Client: The target is a DUF86 domain-containing protein from Planctomycetota: MRRDPDRDDGAYLWDMLRHAEELVRIAGSRTIEDLKSDRIFRLAVERLIEIIGEASRSVGDETRRRHANIQWRAIEAQRHVLAHEYGDIDVHKIWRVVTTHVPELIEQLRPIVPDPPPDPLPEE

The starting nanobody is: QVQLVESGGGLVQAGGSLRLSCAASGRTYRINVMGWFRQAPGKEREFVAAIRWLLGNTYYADSVKGRFTISRDNAKNTVYLQMNSLKPEDTAVYYCAAAYNLNEDYTEENFQYWGQGTQVTVSS

Folding the sequences together gives this model.
């Protein structure tokens, strides 16, 4: 059966949006100092960044071309700020993702997600 | 599918204050901007104020800068317009409006949802 790019990709777009919105919600009124000092918060942020990037990789090429204003490759690459280069995670880069890039992504996704929301994608 | 309900209008003397509220309900997940327009008798509807829903940036018409403040409560899907130092020329029907896309010119055609309006009358 031929894949319907709008239907199939809709679940991935919603998955990106839901996790991006959760990231902003859990960040709330926290500061970069919380990212440094609260290991549970930091691990949640890192995992949400990874989930958003994984969902972005699953969005088909036609949808990516239709919405080229979204920085698809940069979103996929955001997980690289999580890599330990020279021993430590760059908390300032992660914080910029949380406070700037993810909110901008949310605004880009909201106009294009399908209505109504599809069922959530399976985990894993 | 989005409903906007204004409240808080009324009669007030010049120099006085009013606070308008606009509650959004329904499928609000695509909204990126909420704002206020107004229409005085015999005039075209004009932009008053807008707020970028997620990041909180605010924008005002020159005629209201310094006197009006727009704010939001995202948990309640509600925006507020605090109107201080009211003048008789502020007399108008005030409309709440919501938009999917971020816009730079804040014209009527860029907003997809509209409330029914609330009357504000400023007496001399």
């Amino acid at each position: 059966m031929r894949r319907d790019p709008d239907r199939d990709d809709g679940a991935y777009l919603w998955d990106m949006l839901r996790h991006a919105e959760e990231l902003v919600r859990i960040a709330g009124s926290r500061t970069i100092e919380d990212l440094k000092s609260d290991r549970i918060f930091r691990l949640a942020v890192e995992r949400l960044i990874e989930i958003i990037g994984e969902a972005s990789r699953s969005v088909g090429d036609e949808t990516r071309r239709r919405h080229a204003n979204i920085q698809w490759r940069a979103i996929e690459a955001q997980r690289h700020v999580l890599a330990h280069e020279y021993g430590d995670i760059d908390v300032h880069k992660i914080w910029r993702v949380v406070t700037t890039h993810v909110p901008e992504l949310i605004e880009q996704l909201r106009p294009i997600v399908p209505d109504p929301p599809p069922d959530p994608l399976p985990e894993e | 599918q989005v409903q906007l309900v204004e409240s808080g209008g009324g009669l007030v003397q010049a120099g006085g204050s009013l606070r308008l509220s606009c509650a959004a309900s329904g499928r609000t997940y695509r909204i990126n901007v909420m704002g206020w327009f107004r229409q005085a008798p015999g005039k075209e509807r004009e932009f008053v104020a807008a707020i970028r829903w997620l990041l909180g940036n605010t924008y005002y018409a020159d005629s209201v800068k310094g006197r009006f403040t727009i704010s939001r409560d995202n948990a309640k899907n509600t925006v507020y317009l605090q109107m201080n130092s009211l003048k008789p020329e502020d007399t108008a029907v005030y409309y709440c409006a919501a938009a999917y896309n971020l816009n730079e010119d804040y014209t009527e055609e860029n907003f997809q949802y509209w409330g029914q309006g609330t009357q504000v009358t400023v007496s001399s």

Consultant: All structures and binding outcomes here are computed predictions, not measurements.

Client: Numbering each chain sequentially, what do the binder changes R52P, L54Y and L55I do?

Consultant: They are predicted to weaken binding greatly. In the binder's CDR2, R52 forms a salt bridge with target E107, L54 rests on target P103 and I106, and L55 also meets P103. Proline cannot keep that bridge, which may contribute. The variant has no reliable placement, so the starting design remains the template.

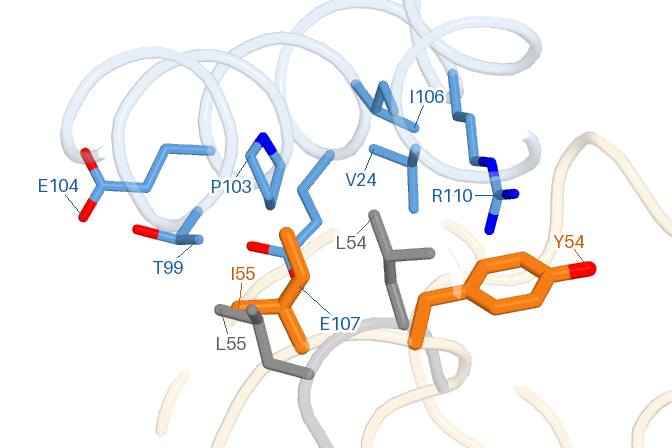
L54Y and L55I overlaid on the template's pose near P103, I106 and E107, with old side chains gray, new ones orange and target residues blue. Each close-up shows one of several predicted models, with close polar atoms joined by dashes; the description keeps to bonds found in a majority of the models.

Client: What about R27N, N32R and R52K?

Consultant: This is a far poorer predicted binder. In CDR1, R27 pairs with target D115, while N32 hydrogen-bonds to the backbone of target E107. Asparagine at 27 lacks the charge, and arginine may crowd position 32, but the new contacts are uncertain.

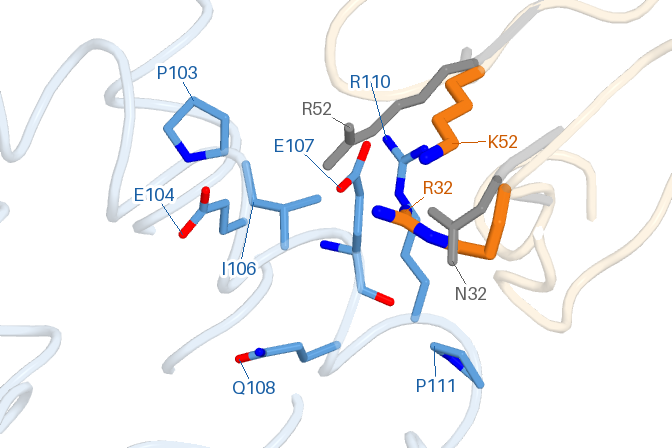
N32R and R52K overlaid on the template's pose near target E107 and R110.

Client: And Y29F, R30L and N101Y?

Consultant: The variant is predicted to bind much worse. Phenylalanine lacks the hydroxyl of Y29, which hydrogen-bonds to target D115. Leucine lacks the polar tip of R30, which bonds to the backbone of target V113. N101, in CDR3, only grazes target P111. Without a dependable new pose, the cause stays open.

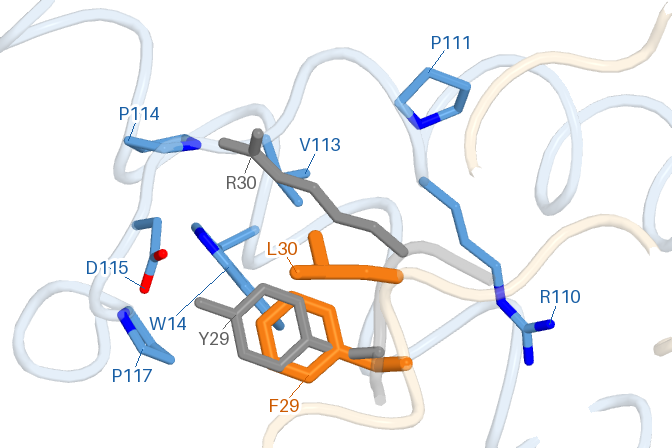
Y29F and R30L overlaid on the template's pose near target W14, V113 and D115.

Client: How does Y29F fare with W53V and L54F?

Consultant: That combination is computed to be strongly unfavorable, with no settled pose. Y29 lies against target W14, V113 and P117, whereas W53 merely brushes target R110. A ring at 54 may fit poorly against the target helix, though this step cannot separate the changes.

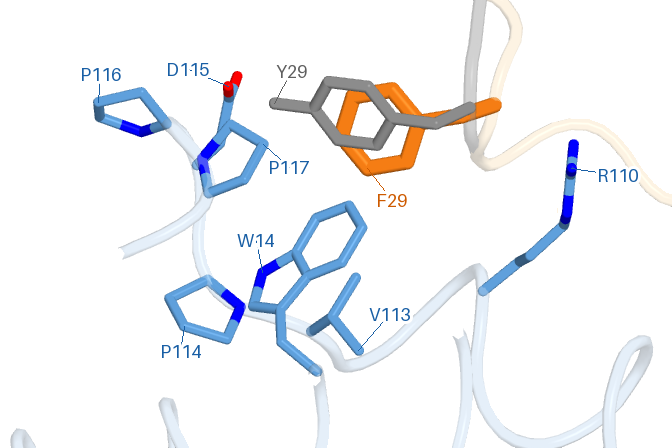
Y29F beside target W14, V113, D115 and P117.

Client: What comes of R27H, Y29R and L54I?

Consultant: Binding is predicted to weaken sharply, and the new arrangement is unclear. Mostly neutral histidine is probably a poor partner for target D115, and arginine brings charge to the nonpolar patch that Y29 covers.

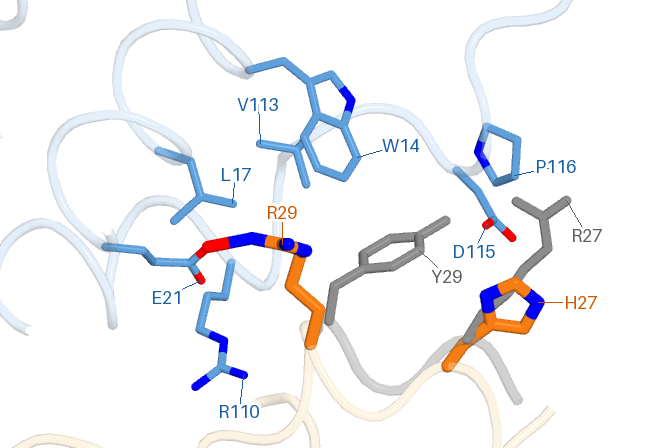
Y29R and R27H near target W14, V113 and D115.

Client: Suppose the changes are Y29M, N32K and L102R?

Consultant: The design is predicted to bind far more weakly and cannot be placed with confidence. N32 and L102 both touch target E107, yet adding positive charges beside that acid does not carry this set. Nearby target R110 may repel them, and methionine gives up the ring against target W14.

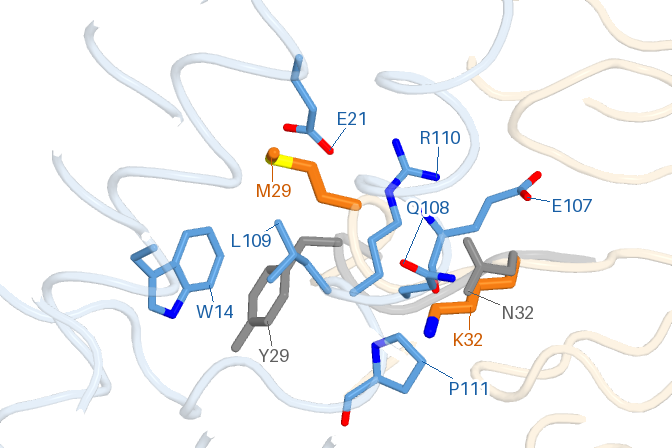
Y29M and N32K overlaid on the template's pose near target W14, E107 and R110.

Client: What about Y29F, L54V and Y100E?

Consultant: This is a better predicted binder and becomes the template. F29 loses the hydrogen bond to target D115 and the contact with P117, but nestles against W14, V113 and D115. V54 keeps target P103 and I106 and adds E107, suggesting that a compact, branched side chain suits this helix. Position 100 still only skims target P111, and R30 stops leaning on target R110. No single change can take the credit.

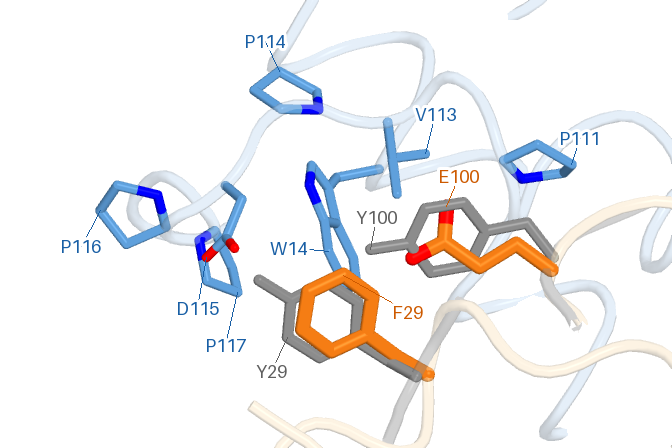
Y29F and Y100E near target W14, P111, V113 and D115.

Client: From there, what do F29I, E100S and L102I do?

Consultant: They are predicted to weaken binding, so the template stays. I29 touches target W14 and R110 but loses V113 and D115, perhaps because it cannot span the patch as a ring does. S100 has no lasting contact, and I102 still meets target E107. Binder N32 trades packing against target R110 for a hydrogen bond to it.

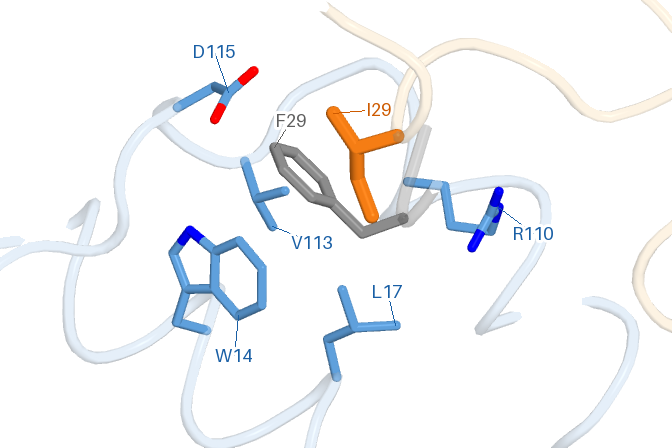
F29I among target W14, R110, V113 and D115.

Client: And R30K, N32G and R52L?

Consultant: These are computed to be highly unfavorable, leaving no trustworthy pose. In the template, R30 hydrogen-bonds to the backbone at target P111 and V113, which lysine may struggle to match. Glycine removes the amide of N32, and leucine cannot pair with target E107 as R52 does.

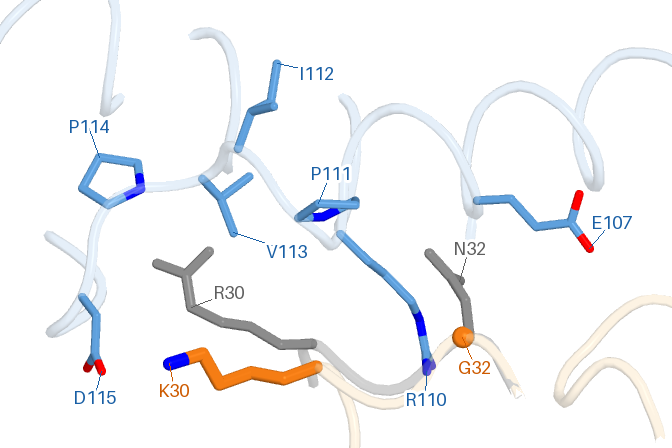
R30K and N32G overlaid on the template's pose near target E107, P111 and V113.

Client: How about R27I, F29W and L55F?

Consultant: Predicted binding is much worse, and the placement is uncertain. Isoleucine forfeits the salt bridge to target D115. The bulkier groups may also crowd target W14 and P103, where F29 and L55 sit.

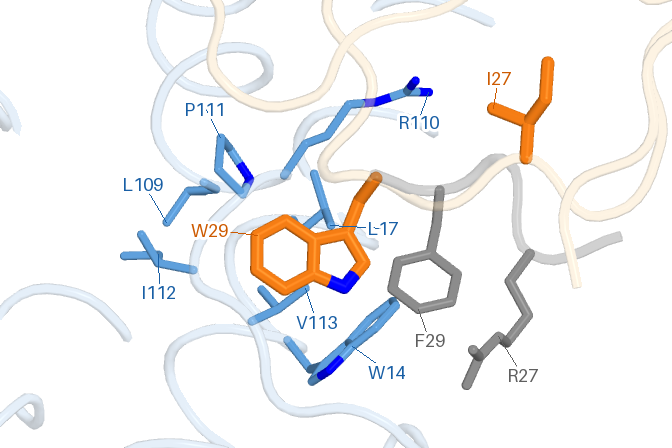
F29W and R27I overlaid on the template's pose near target W14, R110 and V113.

Client: What happens with F29Y, I31E and V54F?

Consultant: They give a far poorer predicted binder with no clear pose. The starting design accommodates tyrosine at 29, so suspicion falls on the other changes. I31 bonds to target R110 through its own backbone, which needs no acidic side chain, and phenylalanine may again be too large at 54.

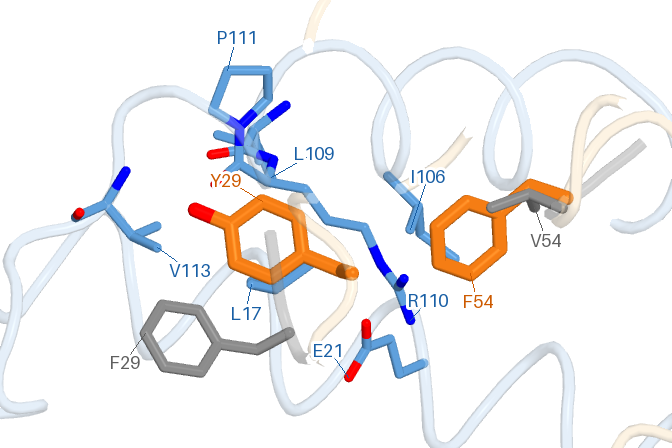
F29Y and V54F overlaid on the template's pose near target I106, R110 and V113.

Client: And R30L, N32F and V54N?

Consultant: This variant is predicted to bind much more weakly. Its contacts are unresolved, but it plausibly reverses the needed chemistry: greasy groups replace hydrogen-bond donors facing the target backbone, while a polar amide replaces valine against target P103 and I106.

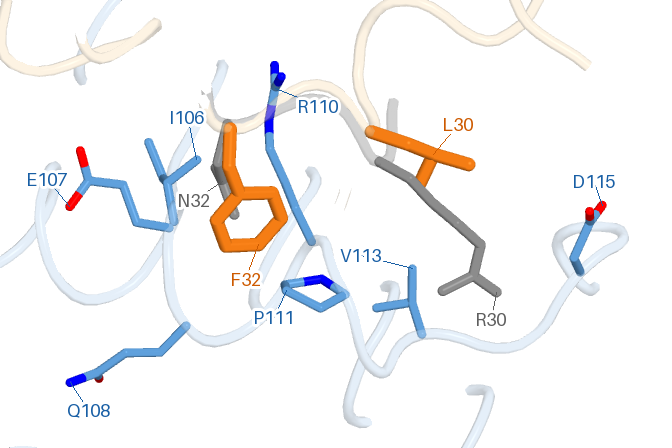
N32F and R30L overlaid on the template's pose near target E107, P111 and V113.

Client: What do F29P, R30Y and I31N give?

Consultant: A large weakening of binding is predicted, with no convincing pose. The changes replace the ring against target W14 and the arginine reaching target P111 and V113. Proline might also bend CDR1, disturbing the backbone bond from position 31 to target R110.

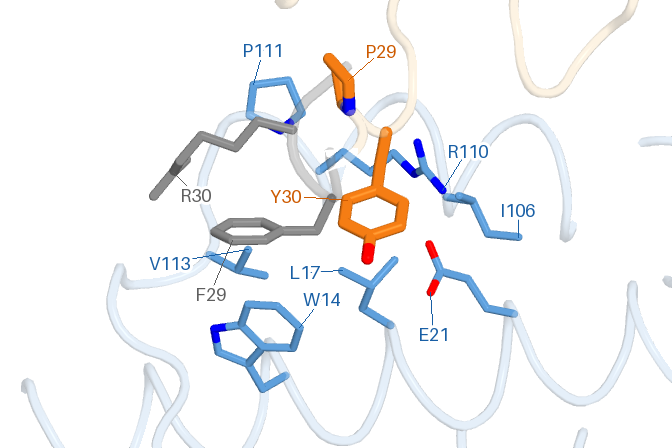
R30Y and F29P overlaid on the template's pose near target W14, R110 and P111.

Client: What about R27P, F29K and R30G?

Consultant: The set is computed to be very unfavorable. It strips CDR1 of the side chains that pair with target D115, cover W14 and bond to the target backbone, which probably explains why no reliable arrangement emerges.

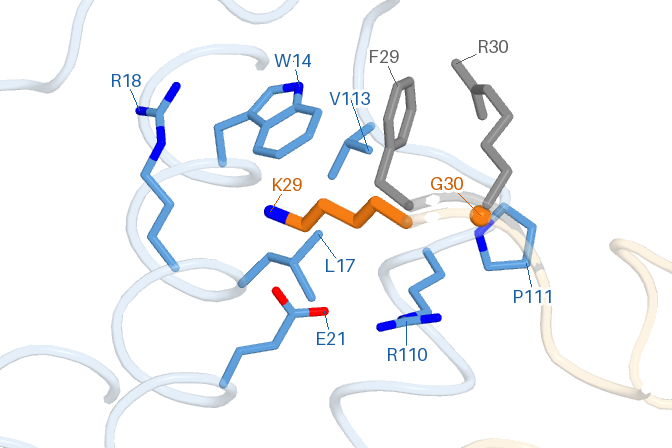
F29K and R30G overlaid on the template's pose near target W14, P111 and V113.

Client: And W53L, A99K and L102A?

Consultant: This design is predicted to bind more tightly and becomes the template. L53 makes only glancing contact with target R110, as tryptophan does. In CDR3, position 99 has no persistent contact before or after, and A102 touches target E107 just as leucine does. The contacts do not explain the gain.

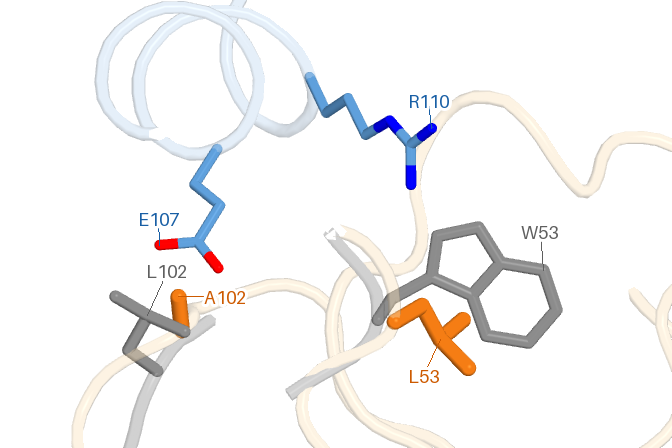
L102A and W53L beside target E107 and R110.

Client: How do F29Y, R30S and N32I fare?

Consultant: The result is predicted to bind worse, so they are not kept. Y29 retains target W14 but swaps V113 and D115 for L17, R110 and E21, hydrogen-bonding to E21. S30 and I32 lose the bonds to the target backbone, although I32 lies against target E107, R110 and P111. Binder I31 loses its bond to R110, and binder L55 and A102 leave E107. The new contacts apparently do not repay those losses.

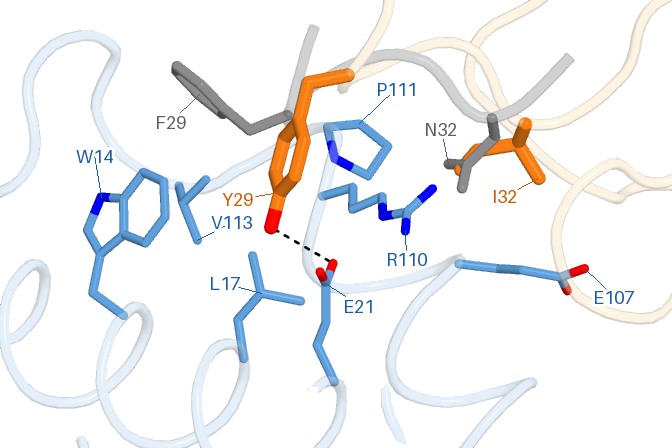
F29Y and N32I near target W14, E21, E107 and R110.

Client: Which design is best overall?

Consultant: The template from step 15, carrying Y29F, W53L, L54V, A99K, Y100E and L102A. It is predicted to bind far better than the start, with moderate confidence in its interface: QVQLVESGGGLVQAGGSLRLSCAASGRTFRINVMGWFRQAPGKEREFVAAIRLVLGNTYYADSVKGRFTISRDNAKNTVYLQMNSLKPEDTAVYYCAAKENANEDYTEENFQYWGQGTQVTVSS

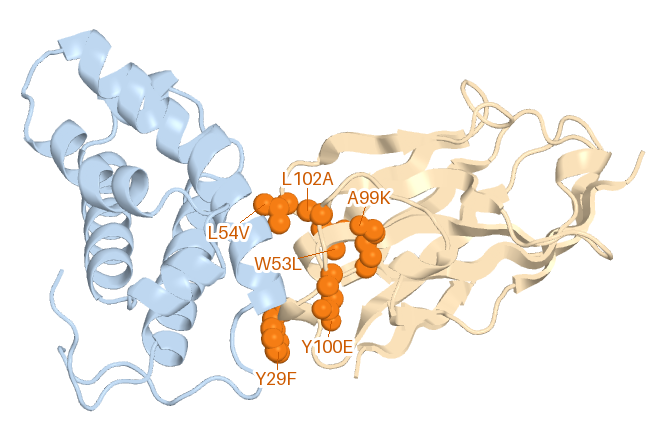
The whole final complex, with the target pale blue, the binder pale orange and side chains that differ from the start as orange spheres.

Client: What does this target want from a binder?

Consultant: The predictions favor a grip on the target helix from P103 to I112, the loop after it, and W14. Since changes come in groups, each preference is an inference.

On the binder, they favor arginines at 27 and 52 to pair with target D115 and E107, and hydrogen bonds from R30, N32 and the backbone of I31. For packing, they favor phenylalanine at 29 against target W14 and V113, with modest aliphatic groups along the helix: valine at 54, leucine at 55 and alanine at 102.

They disfavor sets that remove those arginines or hydrogen-bonding side chains, put tryptophan or a nonaromatic residue at 29, or place rings at 54 or 55.